Engineering an antibody Fv against a MoaF-related protein

The target was a bacterial MoaF-related domain-containing protein: MHYPMIGKKYLVRFPTMSFILHFISETKLQFIVEKSPDLPSGSSHIVDITIQPLRDEIFLVSWQEASGNTVVHIEDFKNHEMHAFLTMKDLSFVRQTAPLIEQE

The starting Fv, with its heavy (HC) and light (LC) chains each numbered sequentially, was: VH: QVHLVQSGAEVKEPGSSVTVSCKASGGTFSRHAFSWVRQAPGQGLEWMGGILPISSTATSAQRFQGRVTFTADESTTTVYMDLSSLRSDDTAVYYCARSARPVSPYFGFFDFSPLDSWGQGTLVTVSS VL: EIVMTQSPATLSLSSGERATLSCRASRSVRKFLAWYQQKPGQAPRLLIYDASKLATGFSARFAGSGSGTEFTLTISSLQSEDSAIYYCQQNIISRPLTFGQGTKVEIK

This is the structural model for those sequences.
Amino acid sequence: MHYPMIGKKYLVRFPTMSFILHFISETKLQFIVEKSPDLPSGSSHIVDITIQPLRDEIFLVSWQEASGNTVVHIEDFKNHEMHAFLTMKDLSFVRQTAPLIEQE
Amino acid sequence: QVHLVQSGAEVKEPGSSVTVSCKASGGTFSRHAFSWVRQAPGQGLEWMGGILPISSTATSAQRFQGRVTFTADESTTTVYMDLSSLRSDDTAVYYCARSARPVSPYFGFFDFSPLDSWGQGTLVTVSS
Amino acid sequence: EIVMTQSPATLSLSSGERATLSCRASRSVRKFLAWYQQKPGQAPRLLIYDASKLATGFSARFAGSGSGTEFTLTISSLQSEDSAIYYCQQNIISRPLTFGQGTKVEIK
């Protein structure tokens, strides 16, 4: 299976925060904060992920944090957008969509 | 393993203020939330509030709002609790404790527990 | 606010017996429940997290179980060093964190 995002970086901007998604490998994703109400720009964190291909250029990326929060992304490289589905450990739920902007 | 070392015991007059320090060493500091928990003699544990050092975001439990302030100094890896307008029922051992997990950049959420590292406690006695 | 209620208040047993401590939450906390051990004159120590995961430095004689609103801490063969007060604490809502009132375990 070929994953075209590996080794690449993508800017994602939501209304209150933005970050760079760096797909280090098929199992490792690095978040780099661009703007956040809670964290300094440039701070980063690596998470262990699962990538599932859905069809051409569309991928489901998911992980769970040790804190109990669950993240699901639909990375649509065909239409250059991503959908995030965030479930917190207290079961509050957030859905957001943003352009997926490739970086150099 | 982080070690938390608190300032020494204090005896205070009613109406005064106290500052308890808690220095972290041997572990990560800025991305972990710190809680303050007190225990009056013969009583259980009471959460007072806490702070996330990297953002200086502090929260106080409602019964202490207006009387307690939490601060952090990243250069010395130390957190502080300042409690004002002391009265005799503030006599207690005051603990600092660090949350087990660092804040996640993606969520911007931080958790004050579970508390996997605790300071030795600081006895504050408010004389009558 | 989630109220945590522990029972019994005091548990007096002989060395080698099985101790069973109960903790009840006023609302579901799912598996986000911790237990702490506090010996006289000492700070509390994290013993169990996520309802059933044993913290570093504790014997497998300690086991946590339960989910939702009902939780149990079991000490399979009580040792003299296990004399302490045990607190449960919900970890689903951080503002405020809430503890149970404690169960004192003592050896006859």

All structures and binding outcomes described here are predictions, with no affinity measurements behind them.

The first trial, HC Tyr106Asp/HC Asp111Ser/LC Ile92Val, ranked lower than the starting design. In CDR-H3, Tyr106 had nestled among hydrophobic target residues, including Phe19, Phe31 and Trp63, and Asp111 had formed a salt bridge with target Lys89. Ile92 in CDR-L3 had rested against target Asp90. The variant could not be placed reliably. Putting a charge in a nonpolar pocket was a likely cost, but the effects of the three changes could not be separated.

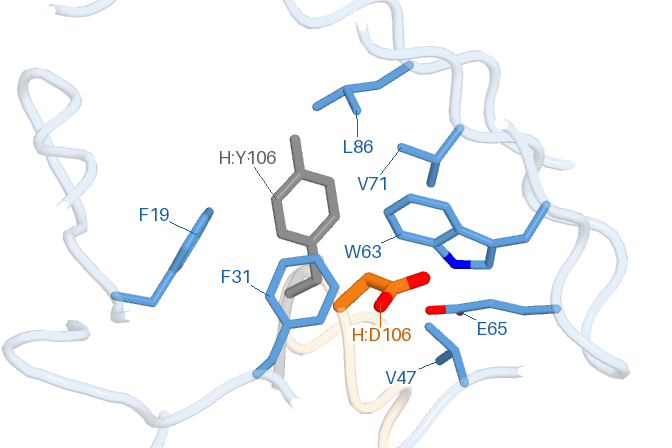
HC Tyr106Asp is overlaid on the earlier pose, with the old side chain gray, the new one orange, and target residues including Phe19, Phe31 and Trp63 blue. Here and below, any dashes link polar atoms that lie close in one sampled model; the description keeps to bonds found in a majority of the models.

In the second trial, LC Ile92Pro was predicted to be damaging. Isoleucine had touched target Asp90, whereas the proline variant had no dependable binding orientation. Proline restricts the backbone and may have distorted CDR-L3, where the neighboring LC Asn91 made a main-chain hydrogen bond to target Lys89.

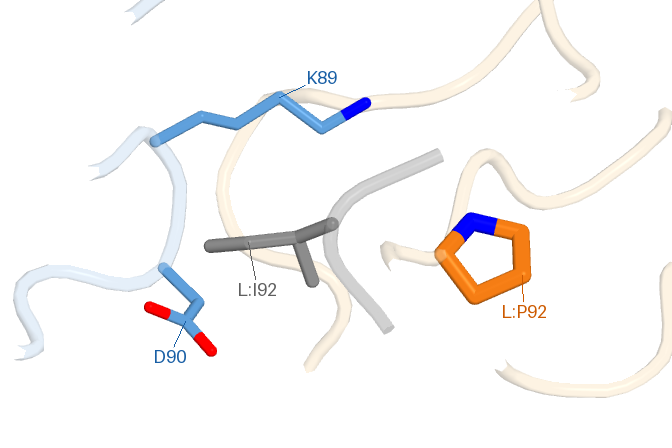
LC Ile92Pro is shown beside target Lys89 and Asp90.

With HC Arg101Ala/HC Tyr106Gly/LC Asn91Gly, the third trial, predicted affinity fell. Arg101 in CDR-H3 had lain against target Ala66 and Ser67, hydrogen bonding to the Ala66 backbone. The changes removed most of that side chain, stripped away the pocket-filling ring of HC Tyr106, and put flexible glycines into two binding loops. Any of these could have contributed, and the new complex was too uncertain to show which.

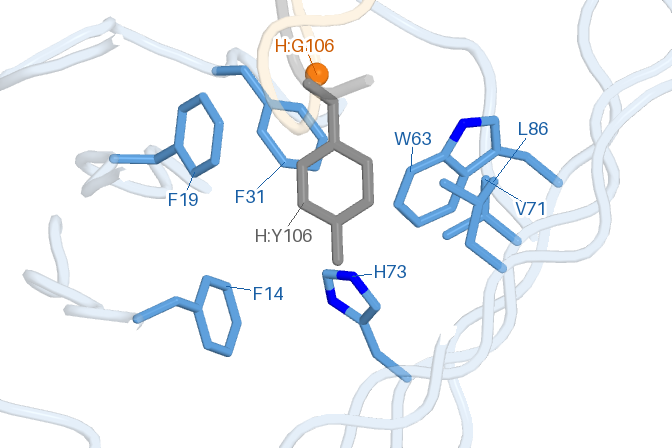
HC Tyr106Gly is shown with target residues including Phe19, Trp63 and His73.

The fourth trial, LC Asn91Asp, was predicted to be tolerated, ranking about level with the start. Aspartate kept the backbone hydrogen bond to target Lys89 and added a salt bridge to it, while HC Tyr106 gained contact with target Phe14. The new ion pair may only have repaid the cost of shedding water from its charges. The change was not kept.

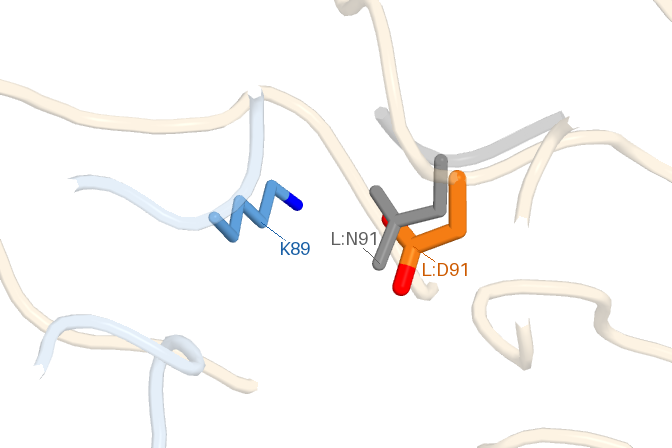
LC Asn91Asp is shown next to target Lys89.

HC Ser104Trp, in the fifth trial, was expected to give a weaker binder. This small CDR-H3 serine had hydrogen bonded to target Glu65. No trustworthy arrangement emerged for the tryptophan variant, but losing the hydroxyl and adding a bulky ring could both have disturbed the fit of the loop.

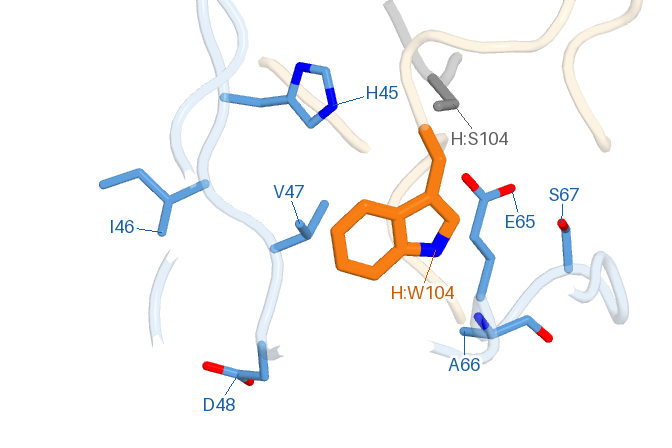
HC Ser104Trp is shown with target residues including His45, Val47 and Glu65.

The sixth trial, LC Asn91Leu, left predicted affinity about the same, and the starting design remained the best so far. The hydrogen bond to target Lys89 survived, and LC Ile92 gained contact with that lysine. Because position 91 bonded through its backbone, it made sense that asparagine, aspartate and leucine served similarly.

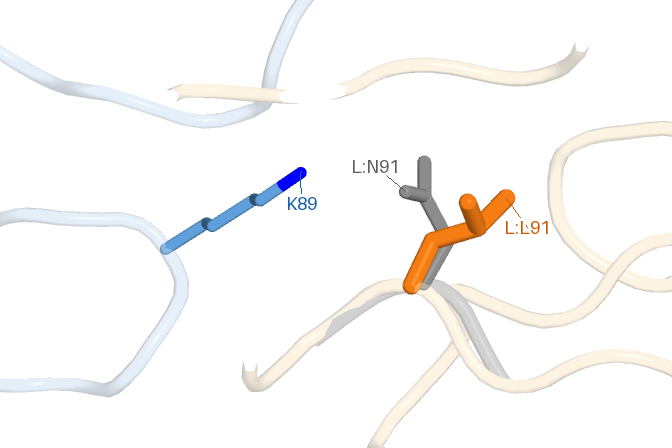
LC Asn91Leu is shown beside target Lys89.

In the seventh trial, HC Ser55Ala ranked higher and became the best design so far. The CDR-H2 serine had only grazed target Asp38, whereas alanine settled against it. Elsewhere, HC Arg101 lost its hydrogen bond to the backbone of target Ala66. Removing a hydroxyl that had no bonding partner on the target may have allowed a closer fit that outweighed this loss.

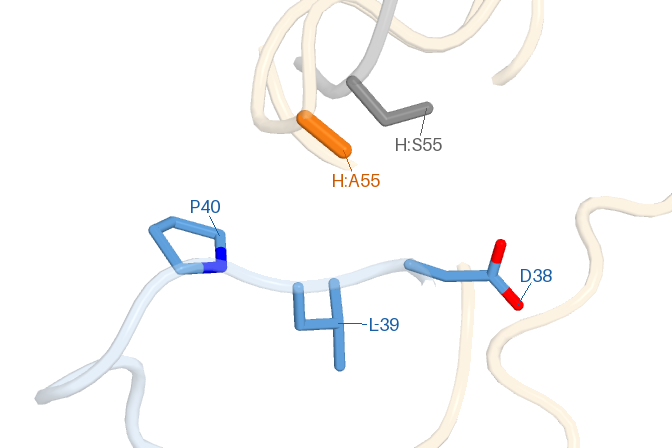
HC Ser55Ala is shown with target Asp38, Leu39 and Pro40.

The eighth trial added HC Gly108Ser/LC Phe32Leu/LC Ile92Val to that design, and predicted affinity fell sharply. Gly108 in CDR-H3 had just brushed target Asp38. Phe32 in CDR-L1 had leaned on target Gly68 and Lys89, and LC Ile92 on target Lys89 and Asp90. Smaller LC side chains may have loosened the packing around the lysine, or serine may have strained CDR-H3. Without a reliable model of the complex, the cause remained open.

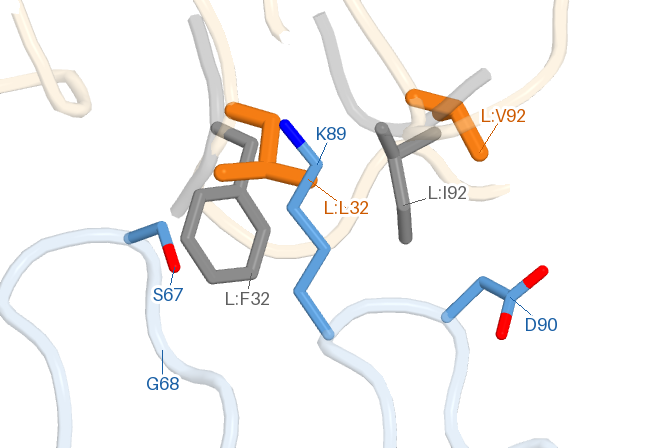
LC Phe32Leu/LC Ile92Val is overlaid on the earlier pose near target Ser67, Gly68, Lys89 and Asp90.

HC Tyr106Asp, made alone in the ninth trial, ranked far lower than the best design so far. Tyrosine had contacted target Met17, Phe19, Phe31, Trp63, Val71, His73 and Leu86, and had hydrogen bonded to His73. Where the variant would sit was unclear. A short, charged aspartate could presumably neither fill this largely hydrophobic pocket nor be buried in it cheaply.

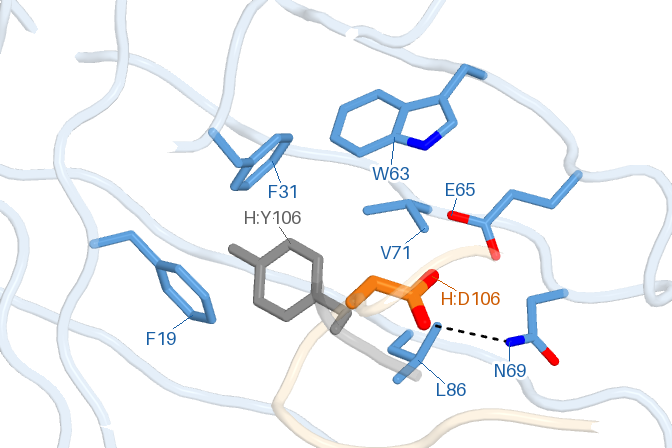
HC Tyr106Asp is shown among target residues including Phe19, Phe31, Trp63 and Leu86.

The tenth trial, HC Ile54Asn, was predicted to be tolerated but offered no advantage and was not carried forward. Both side chains at this CDR-H2 position rested on target Pro40, which suggested that the contact did not require a hydrophobic residue. HC Thr57 also gained a hydrogen bond to the backbone of target Pro37, without evident net benefit.

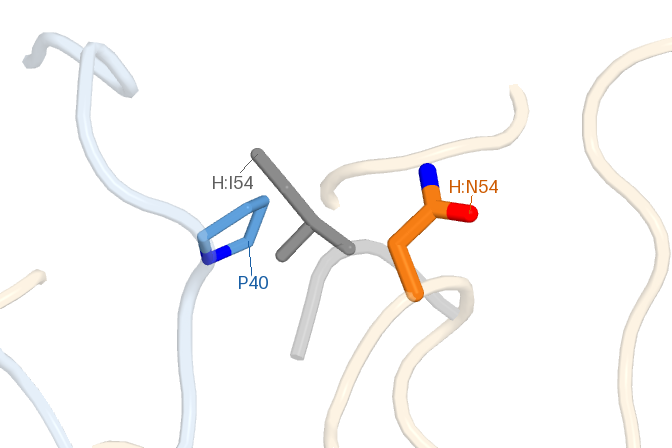
HC Ile54Asn is shown by target Pro40, with the old binder superimposed on the new pose.

With HC His32Tyr/HC Arg101Tyr/LC Asn91Asp, the eleventh trial, predicted affinity rose greatly, and all three changes were kept. Neither residue at position 32 in CDR-H1 made steady contact with the target. HC Tyr101 lay against target Ala66 and Ser67, as arginine had, and LC Asp91 kept the backbone bond to target Lys89. These contacts did not explain the gain. The earlier neutral result for LC Asn91Asp pointed toward the tyrosines, which perhaps steadied the HC loops, but neither was tested alone.

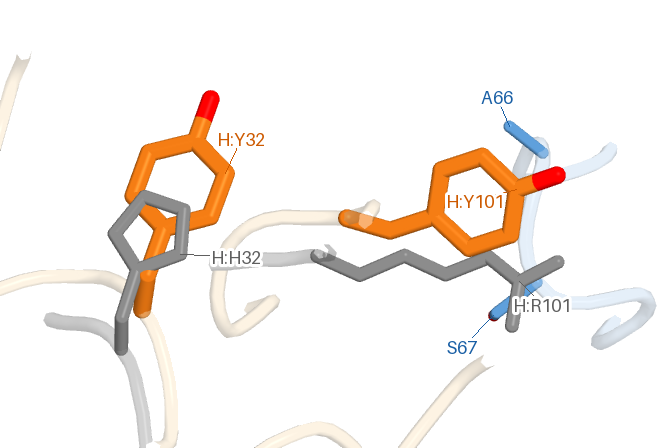
HC Arg101Tyr/HC His32Tyr is shown with target Ala66 and Ser67.

The twelfth trial, HC Tyr106Ile, was expected to give a weaker binder than this new best design. Isoleucine still touched target Phe31, Trp63 and Leu86, but no longer reached Phe14, Met17, Phe19, Val71 or His73. Hydrophobicity alone seemed insufficient, as the branched side chain lacked both the reach of the ring and the hydroxyl for bonding to the histidine.

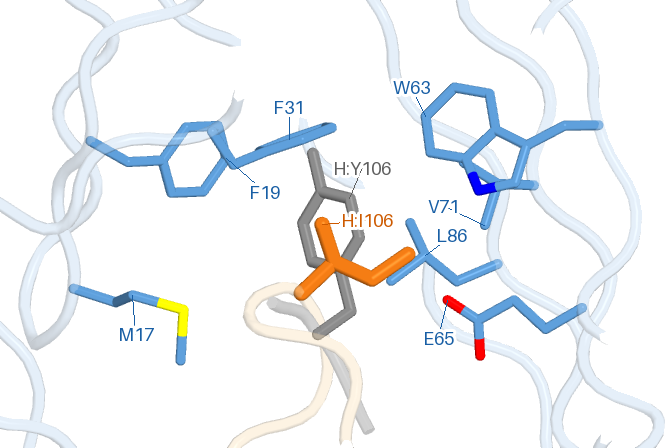
HC Tyr106Ile is shown with target residues including Phe31, Trp63 and Leu86.

In the thirteenth trial, HC Phe109Arg was predicted to be advantageous and joined the best design so far. The CDR-H3 phenylalanine had lain against target Asp38, offering a nonpolar ring to an acidic residue. Arginine preserved the contact and added a salt bridge, so charge complementarity was the probable source of the gain.

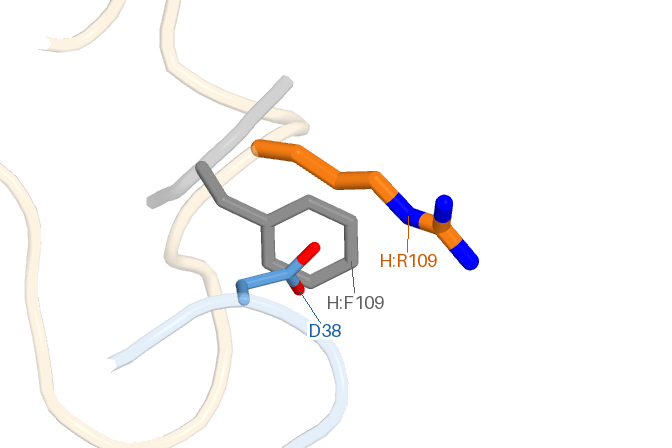
HC Phe109Arg is shown beside target Asp38.

HC Tyr101Arg/HC Ser104Glu/LC Ile92Leu, the fourteenth trial, ranked far lower. HC Arg101 regained its bond to the target Ala66 backbone but lay near the positive target Lys89. HC Glu104 hydrogen bonded to target Ser67, yet replaced serine's bond to target Glu65 with a close approach of negative charges. LC Leu92 touched target Lys89 as well as Asp90, while HC Pro105 lost contact with target Phe19, Phe31 and Val47. Repulsion and poorer CDR-H3 seating probably outweighed the new bonds, though no single change could be blamed.

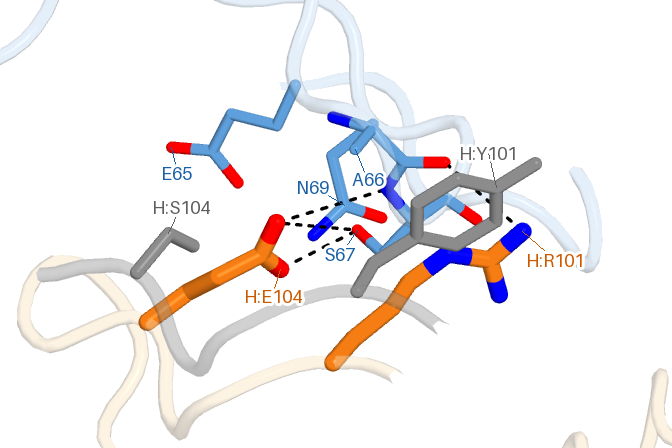
HC Ser104Glu/HC Tyr101Arg is shown with target Glu65, Ala66, Ser67 and Asn69.

The fifteenth trial, HC Phe34Ile, ranked about level with the best design so far and was not retained. Neither side chain at this CDR-H1 position engaged the target consistently, and the antibody apparently accommodated one hydrophobic residue in place of the other.

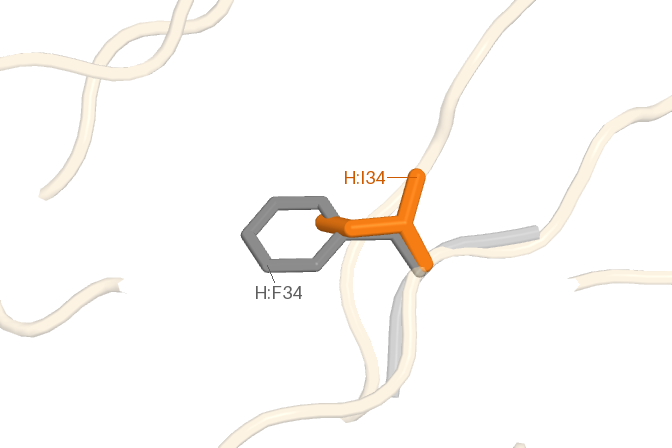
HC Phe34Ile is shown with no target residue near enough to draw.

In the sixteenth trial, HC Tyr106Val lowered predicted affinity. Of tyrosine's partners in the pocket, valine reached only target Phe31. HC Pro105 also lost contact with target Phe19 and Val47, and HC Arg109 lost its salt bridge to target Asp38. These wider losses suggested that the tyrosine helped position the rest of CDR-H3.

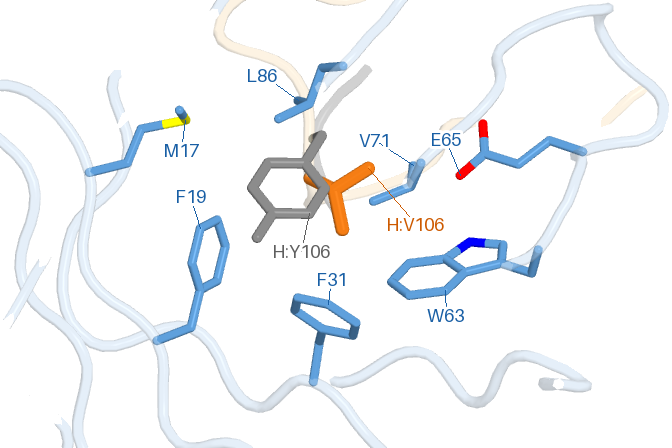
HC Tyr106Val is shown among target residues including Phe19, Phe31 and Trp63.

The best design overall carried HC His32Tyr/Ser55Ala/Arg101Tyr/Phe109Arg and LC Asn91Asp. It ranked far higher than the start, and its interface was modelled with moderate confidence. Its sequence was: VH: QVHLVQSGAEVKEPGSSVTVSCKASGGTFSRYAFSWVRQAPGQGLEWMGGILPIASTATSAQRFQGRVTFTADESTTTVYMDLSSLRSDDTAVYYCARSAYPVSPYFGRFDFSPLDSWGQGTLVTVSS VL: EIVMTQSPATLSLSSGERATLSCRASRSVRKFLAWYQQKPGQAPRLLIYDASKLATGFSARFAGSGSGTEFTLTISSLQSEDSAIYYCQQDIISRPLTFGQGTKVEIK

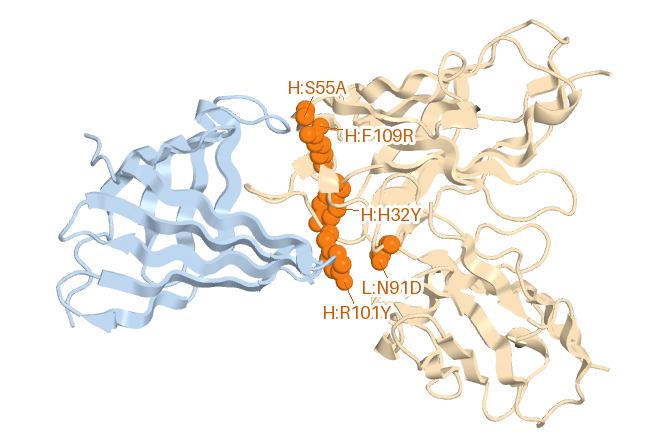
The final complex is shown with the target pale blue, the binder pale orange, and side chains that differ from the start as orange spheres.

For this target, the predictions favored an interface built around CDR-H3. HC Tyr106 filled the aromatic pocket and bonded to target His73, flanked by hydrophobic contacts from HC Pro105 and Phe107, neither of which was varied. Around this core, they favored a small hydrogen-bonding serine at HC 104 facing target Glu65, and both alanine at HC 55 and a positive arginine at HC 109 beside target Asp38. Tyrosines at HC 32 and 101 were supported only as part of a combined change. Near target Lys89 and Asp90, the preferred designs retained LC Phe32 and Ile92, while the backbone contact at LC 91 accepted varied side chains. The predictions argued against smaller or acidic residues at HC 106, tryptophan at HC 104, proline at LC 92 and, less certainly, like charges near target Glu65 or Lys89.